Engineer: Which surface does this antibody Fv cover on its target, the chemotaxis protein CheZ from Methylocella?

Analyst: A patch of helices and neighbouring loops, mixing charged and hydrophobic side chains. Every structure and outcome here is a model's prediction, with no experimental test behind it.

Engineer: The target sequence is MTAHSKPDAGSLHAPMADVLDRVAYELSQLSGSLSHVETLVGPLILKAARRDAQLVRQIQDLDHIRQKMQALADFLAALALGAPDQCRVDAIAAARLINLADLAARLTFSDADKAARQGEWGDCELF

The starting binder is VH: EVQLVESGGGLVQPGGSLRLSCAASGFTISTSEMHWVRQAPGKGLEWVAAIDTYDGSTYYADSVKGRFTISADTSKNTAYLQMNSLRAEDTAVYYCSRLRVAAGFPVWGQGTLVTVSS VL: DIQMTQSPSSLSASVGDRVTITCRASQDVNNFLAWYQQKPGKAPKLLIYSASNLLSGVPSRFSGSRSGTDFTLTISSLQPEDFATYYCQQTFNYPYTFGQGTKVEIK

Numbering is sequential along each chain, and each step is compared with the incumbent, the best design so far.

Step 1 pairs heavy-chain V101L with light-chain Y49W. Val101, in CDR-H3, contacts the target's Asp21 and Tyr25, while framework Tyr49 rests on Leu81. What happens?

Analyst: The pair is predicted to stabilize the complex and is carried forward. Leu101 keeps a backbone hydrogen bond to Asp21 and also reaches Arg22, while Trp49 covers Asp74, Ala77, Ala78 and Leu81. The pose shifts, and heavy-chain Glu33 and Asp52 gain salt bridges to Arg117 and Lys114, respectively. Larger hydrophobic side chains probably cover the helices better, though neither mutation is isolated.

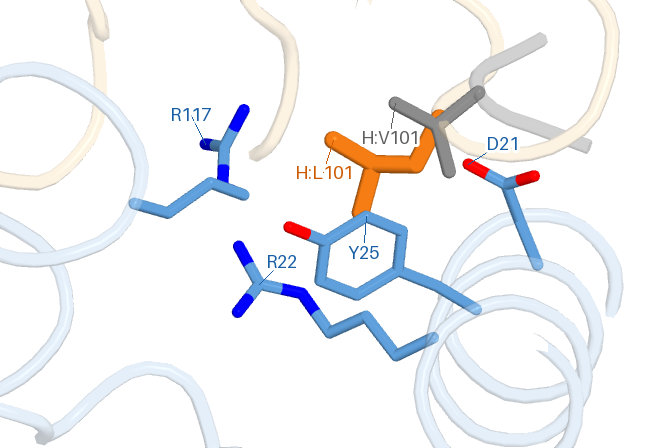
Heavy-chain V101L is shown with the old side chain gray, the new one orange, and target Asp21, Arg22, Tyr25 and Arg117 blue. These views use one predicted model apiece and draw its polar contacts as dashes; the discussion ignores those that don't recur across predictions.

Engineer: Step 2 is heavy-chain Y59F/L101V. Tyr59, in CDR-H2, touches the target's Gln118, and Leu101 lies against Asp21, Arg22 and Tyr25.

Analyst: Predicted binding is weaker. Phe59 has no lasting contact, Val101 misses Arg22, and the bridge from heavy-chain Asp52 to Lys114 disappears. The missing hydroxyl or the shorter side chain could be responsible.

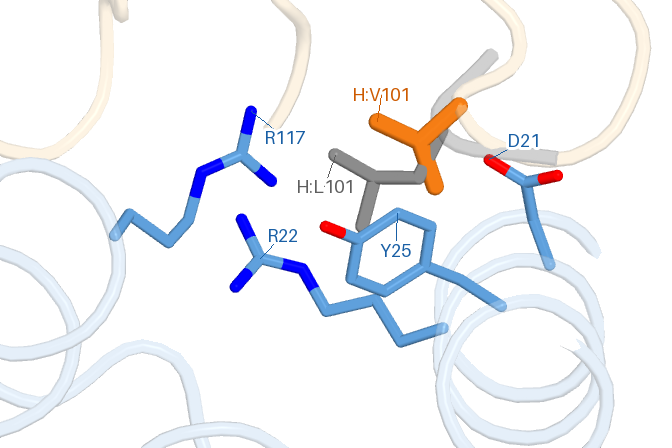
Heavy-chain L101V appears beside target Asp21, Arg22, Tyr25 and Arg117.

Engineer: Step 3 is heavy-chain R100S. This CDR-H3 arginine forms salt bridges with the target's Asp18 and Asp21, hydrogen-bonds to the Ala17 backbone and touches Leu81.

Analyst: It ranks far lower, and the binder can no longer be placed reliably. Serine has neither the reach nor the charge to engage both aspartates, which suggests that arginine anchors the loop.

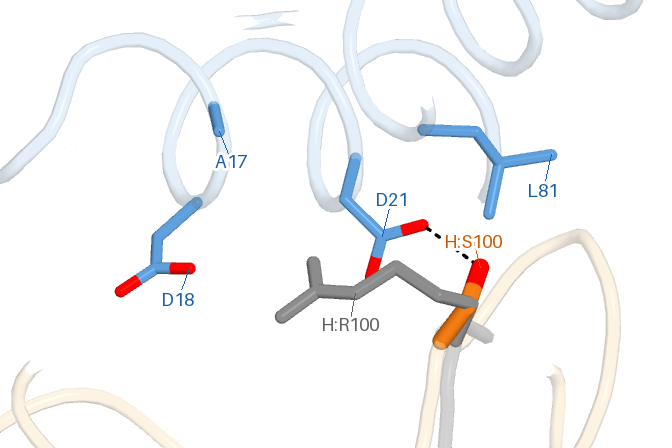
Heavy-chain R100S is drawn with target Ala17, Asp18, Asp21 and Leu81.

Engineer: What about step 4, heavy-chain T28D/L101V? Thr28, in CDR-H1, hydrogen-bonds to the target's Arg88, and Leu101 contacts Asp21, Arg22 and Tyr25.

Analyst: This is predicted to destabilize the complex. Asp28 only grazes Arg88, so an opposite charge nearby does not guarantee a salt bridge. Val101 trades Arg22 for Arg117, and light-chain Asn30 loses a hydrogen bond to Gln29. Either mutation may contribute.

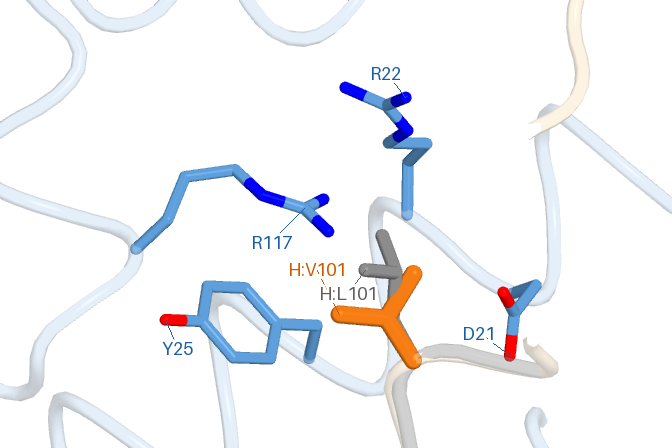
Target Asp21, Arg22, Tyr25 and Arg117 surround heavy-chain L101V.

Engineer: Step 5 combines heavy-chain T31I and light-chain N93D. Thr31 hydrogen-bonds to the target's Asp18 and touches Phe109, while Asn93, in CDR-L3, brushes Arg117.

Analyst: The variant ranks lower. Ile31 sits against Pro15, Asp18 and Phe109 but has no hydroxyl to offer, and Asp93 finds no steady partner. The extra packing may not repay the lost hydrogen bond.

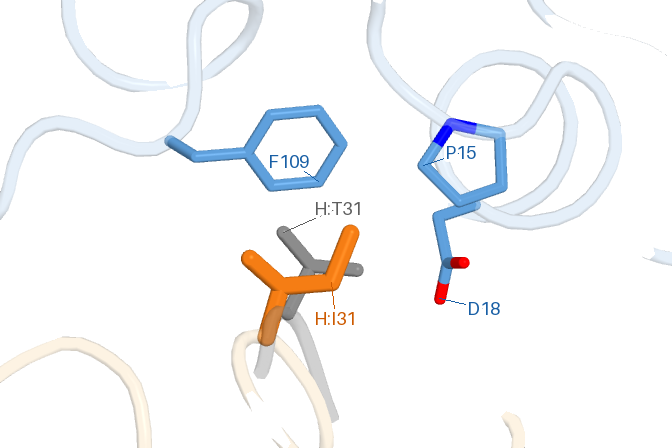
Heavy-chain T31I is shown near target Pro15, Asp18 and Phe109.

Engineer: Step 6 is heavy-chain D52N/Y54G, in CDR-H2. Asp52 has its salt bridge to the target's Lys114, and Tyr54 leans on Phe109.

Analyst: Predicted binding is stronger, making this the incumbent. Asn52 hydrogen-bonds to Asp111 and the Phe109 backbone, while Gly54 hardly reaches Phe109. An amide can donate hydrogen bonds where a carboxylate cannot, and glycine may give the loop room to settle. Their shares cannot be separated.

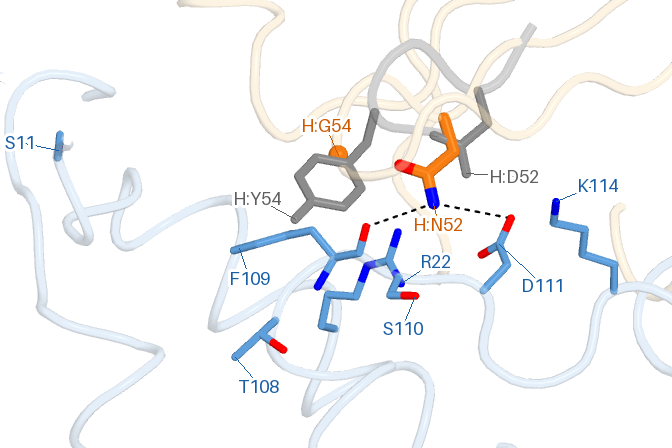
Heavy-chain D52N/Y54G appears with target Phe109, Ser110, Asp111 and Lys114.

Engineer: In step 7, light-chain W49V replaces the ring lying over the target's Asp74, Ala77, Ala78 and Leu81. How does it fare?

Analyst: It ranks below the incumbent. Val49 makes no persistent contact, the pose moves, and heavy-chain Arg100 loses its bridge to Asp21. This single mutation suggests that the position needs a broad side chain to reach the helix.

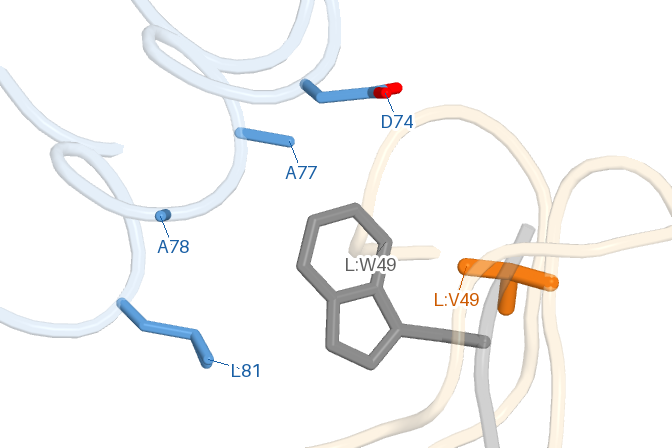
Light-chain W49V faces target Asp74, Ala77, Ala78 and Leu81.

Engineer: Step 8 is heavy-chain D55Y/L101D. Asp55, in CDR-H2, hydrogen-bonds to the target's Ser110 and the Asp111 backbone, close to Asp111's like charge. Leu101 still contacts Asp21, Arg22 and Tyr25.

Analyst: Together they are predicted to destabilize the complex. Tyr55 lies along Ser110, Asp111 and Ala112 without those hydrogen bonds. Asp101 forms salt bridges with Arg22 and Lys114 but sits near Asp21. That repulsion and the lost bonds plausibly outweigh the new bridges.

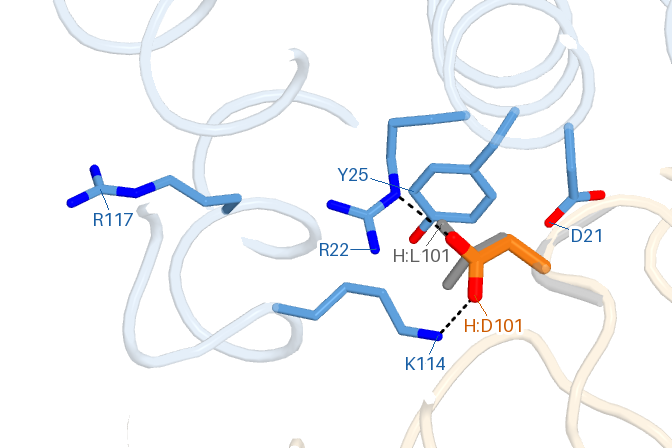
Heavy-chain L101D is drawn among target Asp21, Arg22, Tyr25, Lys114 and Arg117.

Engineer: Step 9 is light-chain S50Y, in CDR-L2, where serine just skims the target's Gln70 and Asp74.

Analyst: Predicted binding is much weaker, and no dependable pose emerges. The ring may be too large for the gap, since sparse contact need not mean spare room.

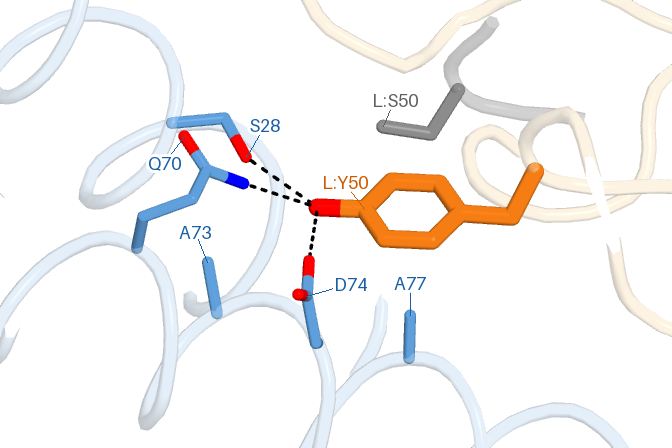
Light-chain S50Y is shown with target Ser28, Gln70, Ala73, Asp74 and Ala77.

Engineer: And step 10, heavy-chain R100P/L101M? Arg100 bridges the target's Asp18 and Asp21, and Leu101 contacts Asp21, Arg22 and Tyr25.

Analyst: The pair ranks far lower, with the binder's placement uncertain. Proline removes the positive charge, as serine does, and also restricts the backbone. That is probably enough to explain the result, so little can be said about methionine.

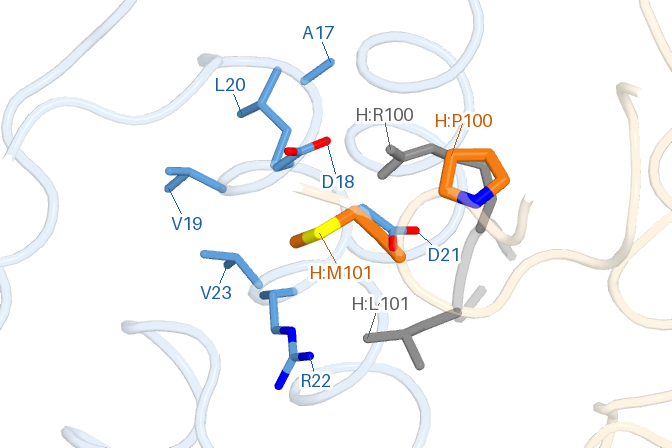
Heavy-chain R100P/L101M, laid onto the earlier design's pose, is shown beside target Ala17 through Val23.

Engineer: Step 11 is heavy-chain T28K/L101I, changing the threonine bonded to the target's Arg88 and the leucine against Asp21, Arg22 and Tyr25.

Analyst: Predicted binding weakens. Lys28 holds no regular contact, and Ile101 keeps Asp21 and Tyr25 but not Arg22. Neither charge tried at 28 preserves the hydrogen bond, hinting that a small neutral group suits it, although position 101 changes both times.

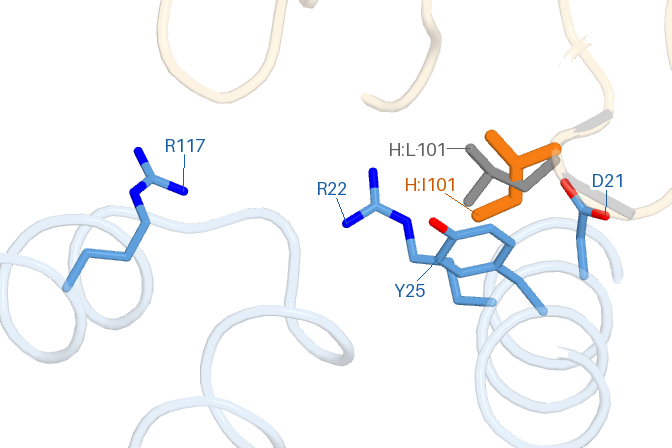
Heavy-chain L101I appears next to target Asp21, Arg22, Tyr25 and Arg117.

Engineer: Step 12 is heavy-chain E33N/L101V. Glu33, in CDR-H1, bridges to the target's Arg117 but lies near Asp111, and Leu101 has the same three neighbours.

Analyst: The ranking is essentially unchanged, so the incumbent stays. Asn33 loses both the bridge and the repulsion, which may cancel. Val101 does reach Arg22 here, so leucine's advantage, if any, seems to depend on its surroundings.

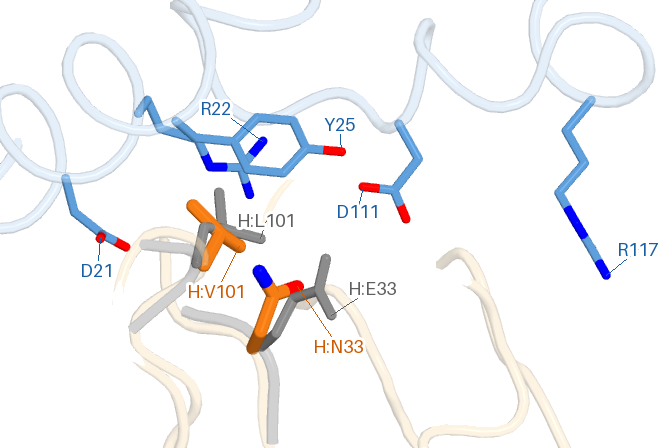
Heavy-chain E33N/L101V is drawn with target Asp21, Arg22, Tyr25, Asp111 and Arg117.

Engineer: Step 13 is light-chain Y94M, in CDR-L3, where tyrosine hydrogen-bonds to the target's Arg117. What follows?

Analyst: The mutation is predicted to stabilize the complex and joins the incumbent. Met94 and Arg117 form a hydrogen bond between their backbones. Light-chain Asn93 now bonds to the Gly119 backbone, and heavy-chain Tyr59 gains contact with Arg117. A slimmer, flexible side chain probably lets this stretch of the target come closer.

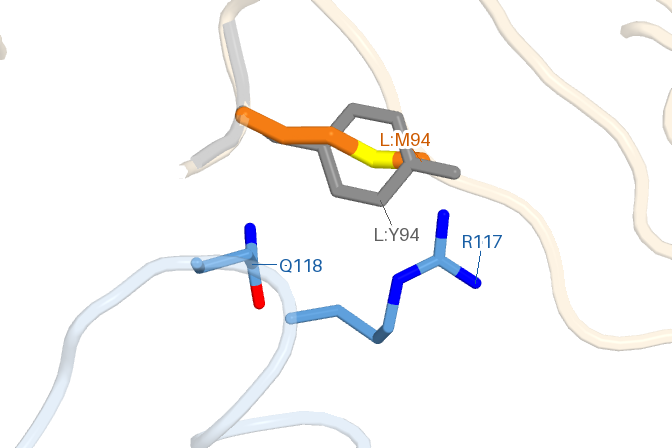
Light-chain Y94M sits beside target Arg117 and Gln118.

Engineer: Step 14 joins heavy-chain D55Y with light-chain F92I. Asp55 bonds to the target's Ser110 and the Asp111 backbone, while Phe92 lightly touches Gln29 and Arg117.

Analyst: This ranks lower. Tyr55 makes only glancing contacts, and Ile92 none that last. Heavy-chain Thr28 also loses Arg88, and Glu33 loses Arg117. Both variants with Tyr55 give up the aspartate's hydrogen bonds, a plausible shared cause, though each carries another mutation.

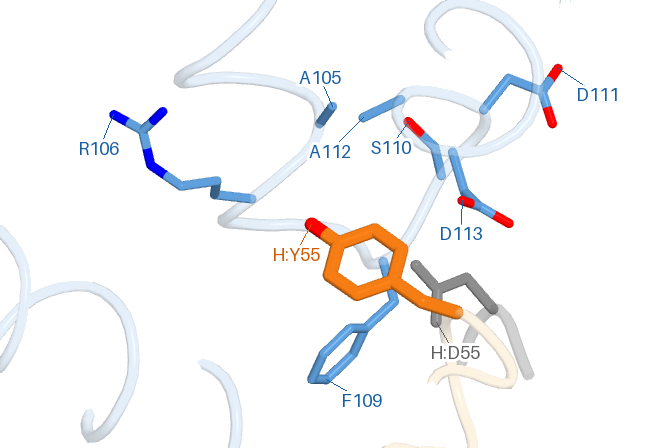
Heavy-chain D55Y is shown with target Ala105, Arg106 and Phe109 through Asp113.

Engineer: Step 15 is heavy-chain P106V, in CDR-H3, where proline rests on the target's Leu81.

Analyst: Predicted binding is about the same, and proline stays. Valine meets Leu81 too, so a compact hydrophobic side chain appears sufficient.

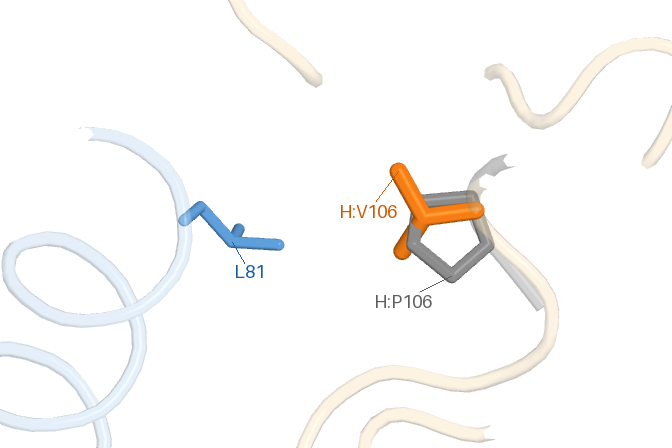
Heavy-chain P106V is drawn against target Leu81.

Engineer: Step 16 is heavy-chain T31R/S57P. Thr31 bonds to the target's Asp18 and touches Phe109, and Ser57, in CDR-H2, contacts Lys114.

Analyst: These are predicted to destabilize the complex. Arg31 bonds to the Thr108 backbone instead of pairing with Asp18, and Pro57 loses Lys114. Heavy-chain Glu33 and Asn52 also lose their links to Arg117 and Phe109. Arginine may be too long for this spot, or proline may distort its loop.

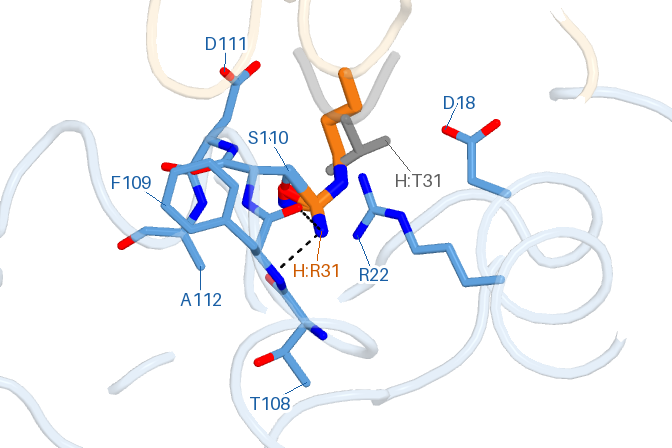
Heavy-chain T31R appears with target Asp18, Arg22 and Thr108 through Ala112.

Engineer: Step 17 is heavy-chain Y59W. Tyr59 now hydrogen-bonds to the target's Asp111 and lies against Lys114, Arg117 and Gln118.

Analyst: It ranks level with the incumbent and is not kept. Trp59 touches all four and bonds to the Lys114 backbone instead, while heavy-chain Asn52 and Ser57 each lose a contact. Gains and losses seem to balance.

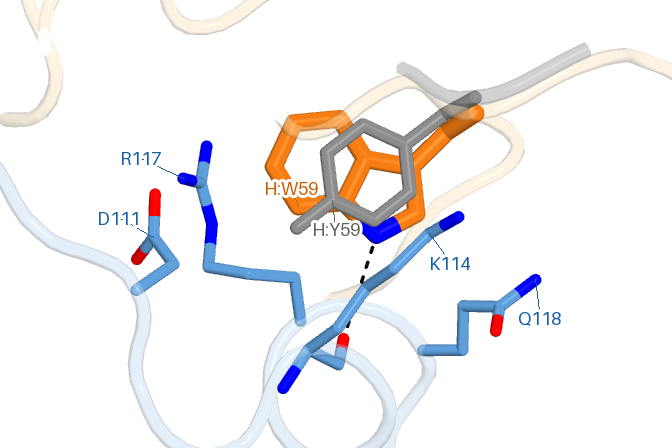
Heavy-chain Y59W is shown among target Asp111, Lys114, Arg117 and Gln118.

Engineer: Which design comes out best overall?

Analyst: The one from step 13, carrying heavy-chain D52N/Y54G/V101L and light-chain Y49W/Y94M. It ranks far above the start, with a confidently predicted interface.

Its sequence is VH: EVQLVESGGGLVQPGGSLRLSCAASGFTISTSEMHWVRQAPGKGLEWVAAINTGDGSTYYADSVKGRFTISADTSKNTAYLQMNSLRAEDTAVYYCSRLRLAAGFPVWGQGTLVTVSS VL: DIQMTQSPSSLSASVGDRVTITCRASQDVNNFLAWYQQKPGKAPKLLIWSASNLLSGVPSRFSGSRSGTDFTLTISSLQPEDFATYYCQQTFNMPYTFGQGTKVEIK

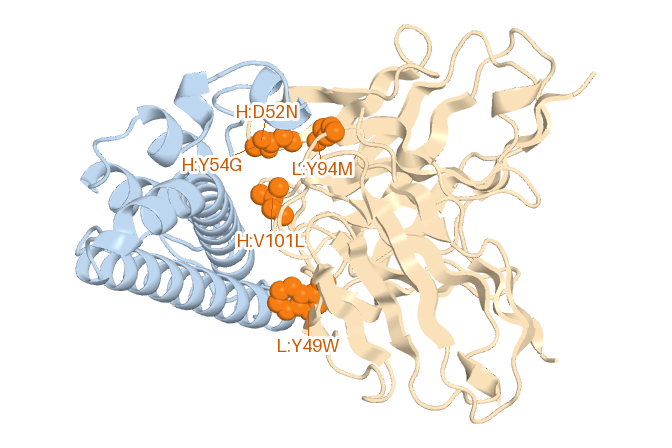
The whole final complex has the target pale blue, the binder pale orange, and side chains that differ from the start as orange spheres.

Engineer: What does this target want from a binder?

Analyst: The predictions most clearly favor a long, positive side chain at heavy-chain 100, facing Asp18 and Asp21, and a broad aromatic at light-chain 49, over the helix from Asp74 to Leu81. Flexible methionine suits light-chain 94, beside Arg117, and either proline or valine serves at heavy-chain 106, against Leu81.

Less firmly, because these mutations come in pairs, they favor a hydrophobic residue at heavy-chain 101, against Tyr25, and small hydrogen-bonding groups on that chain: Thr28 for Arg88, Thr31 for Asp18, and Asn52 and Asp55, with Gly54 between them, for the loop from Phe109 to Asp111. An aromatic that can donate a hydrogen bond appears to suit heavy-chain 59.

They argue against removing heavy-chain Arg100, shrinking light-chain Trp49, putting a bulky ring at light-chain 50, and trading established hydrogen bonds for extra bulk or a charge that merely looks complementary.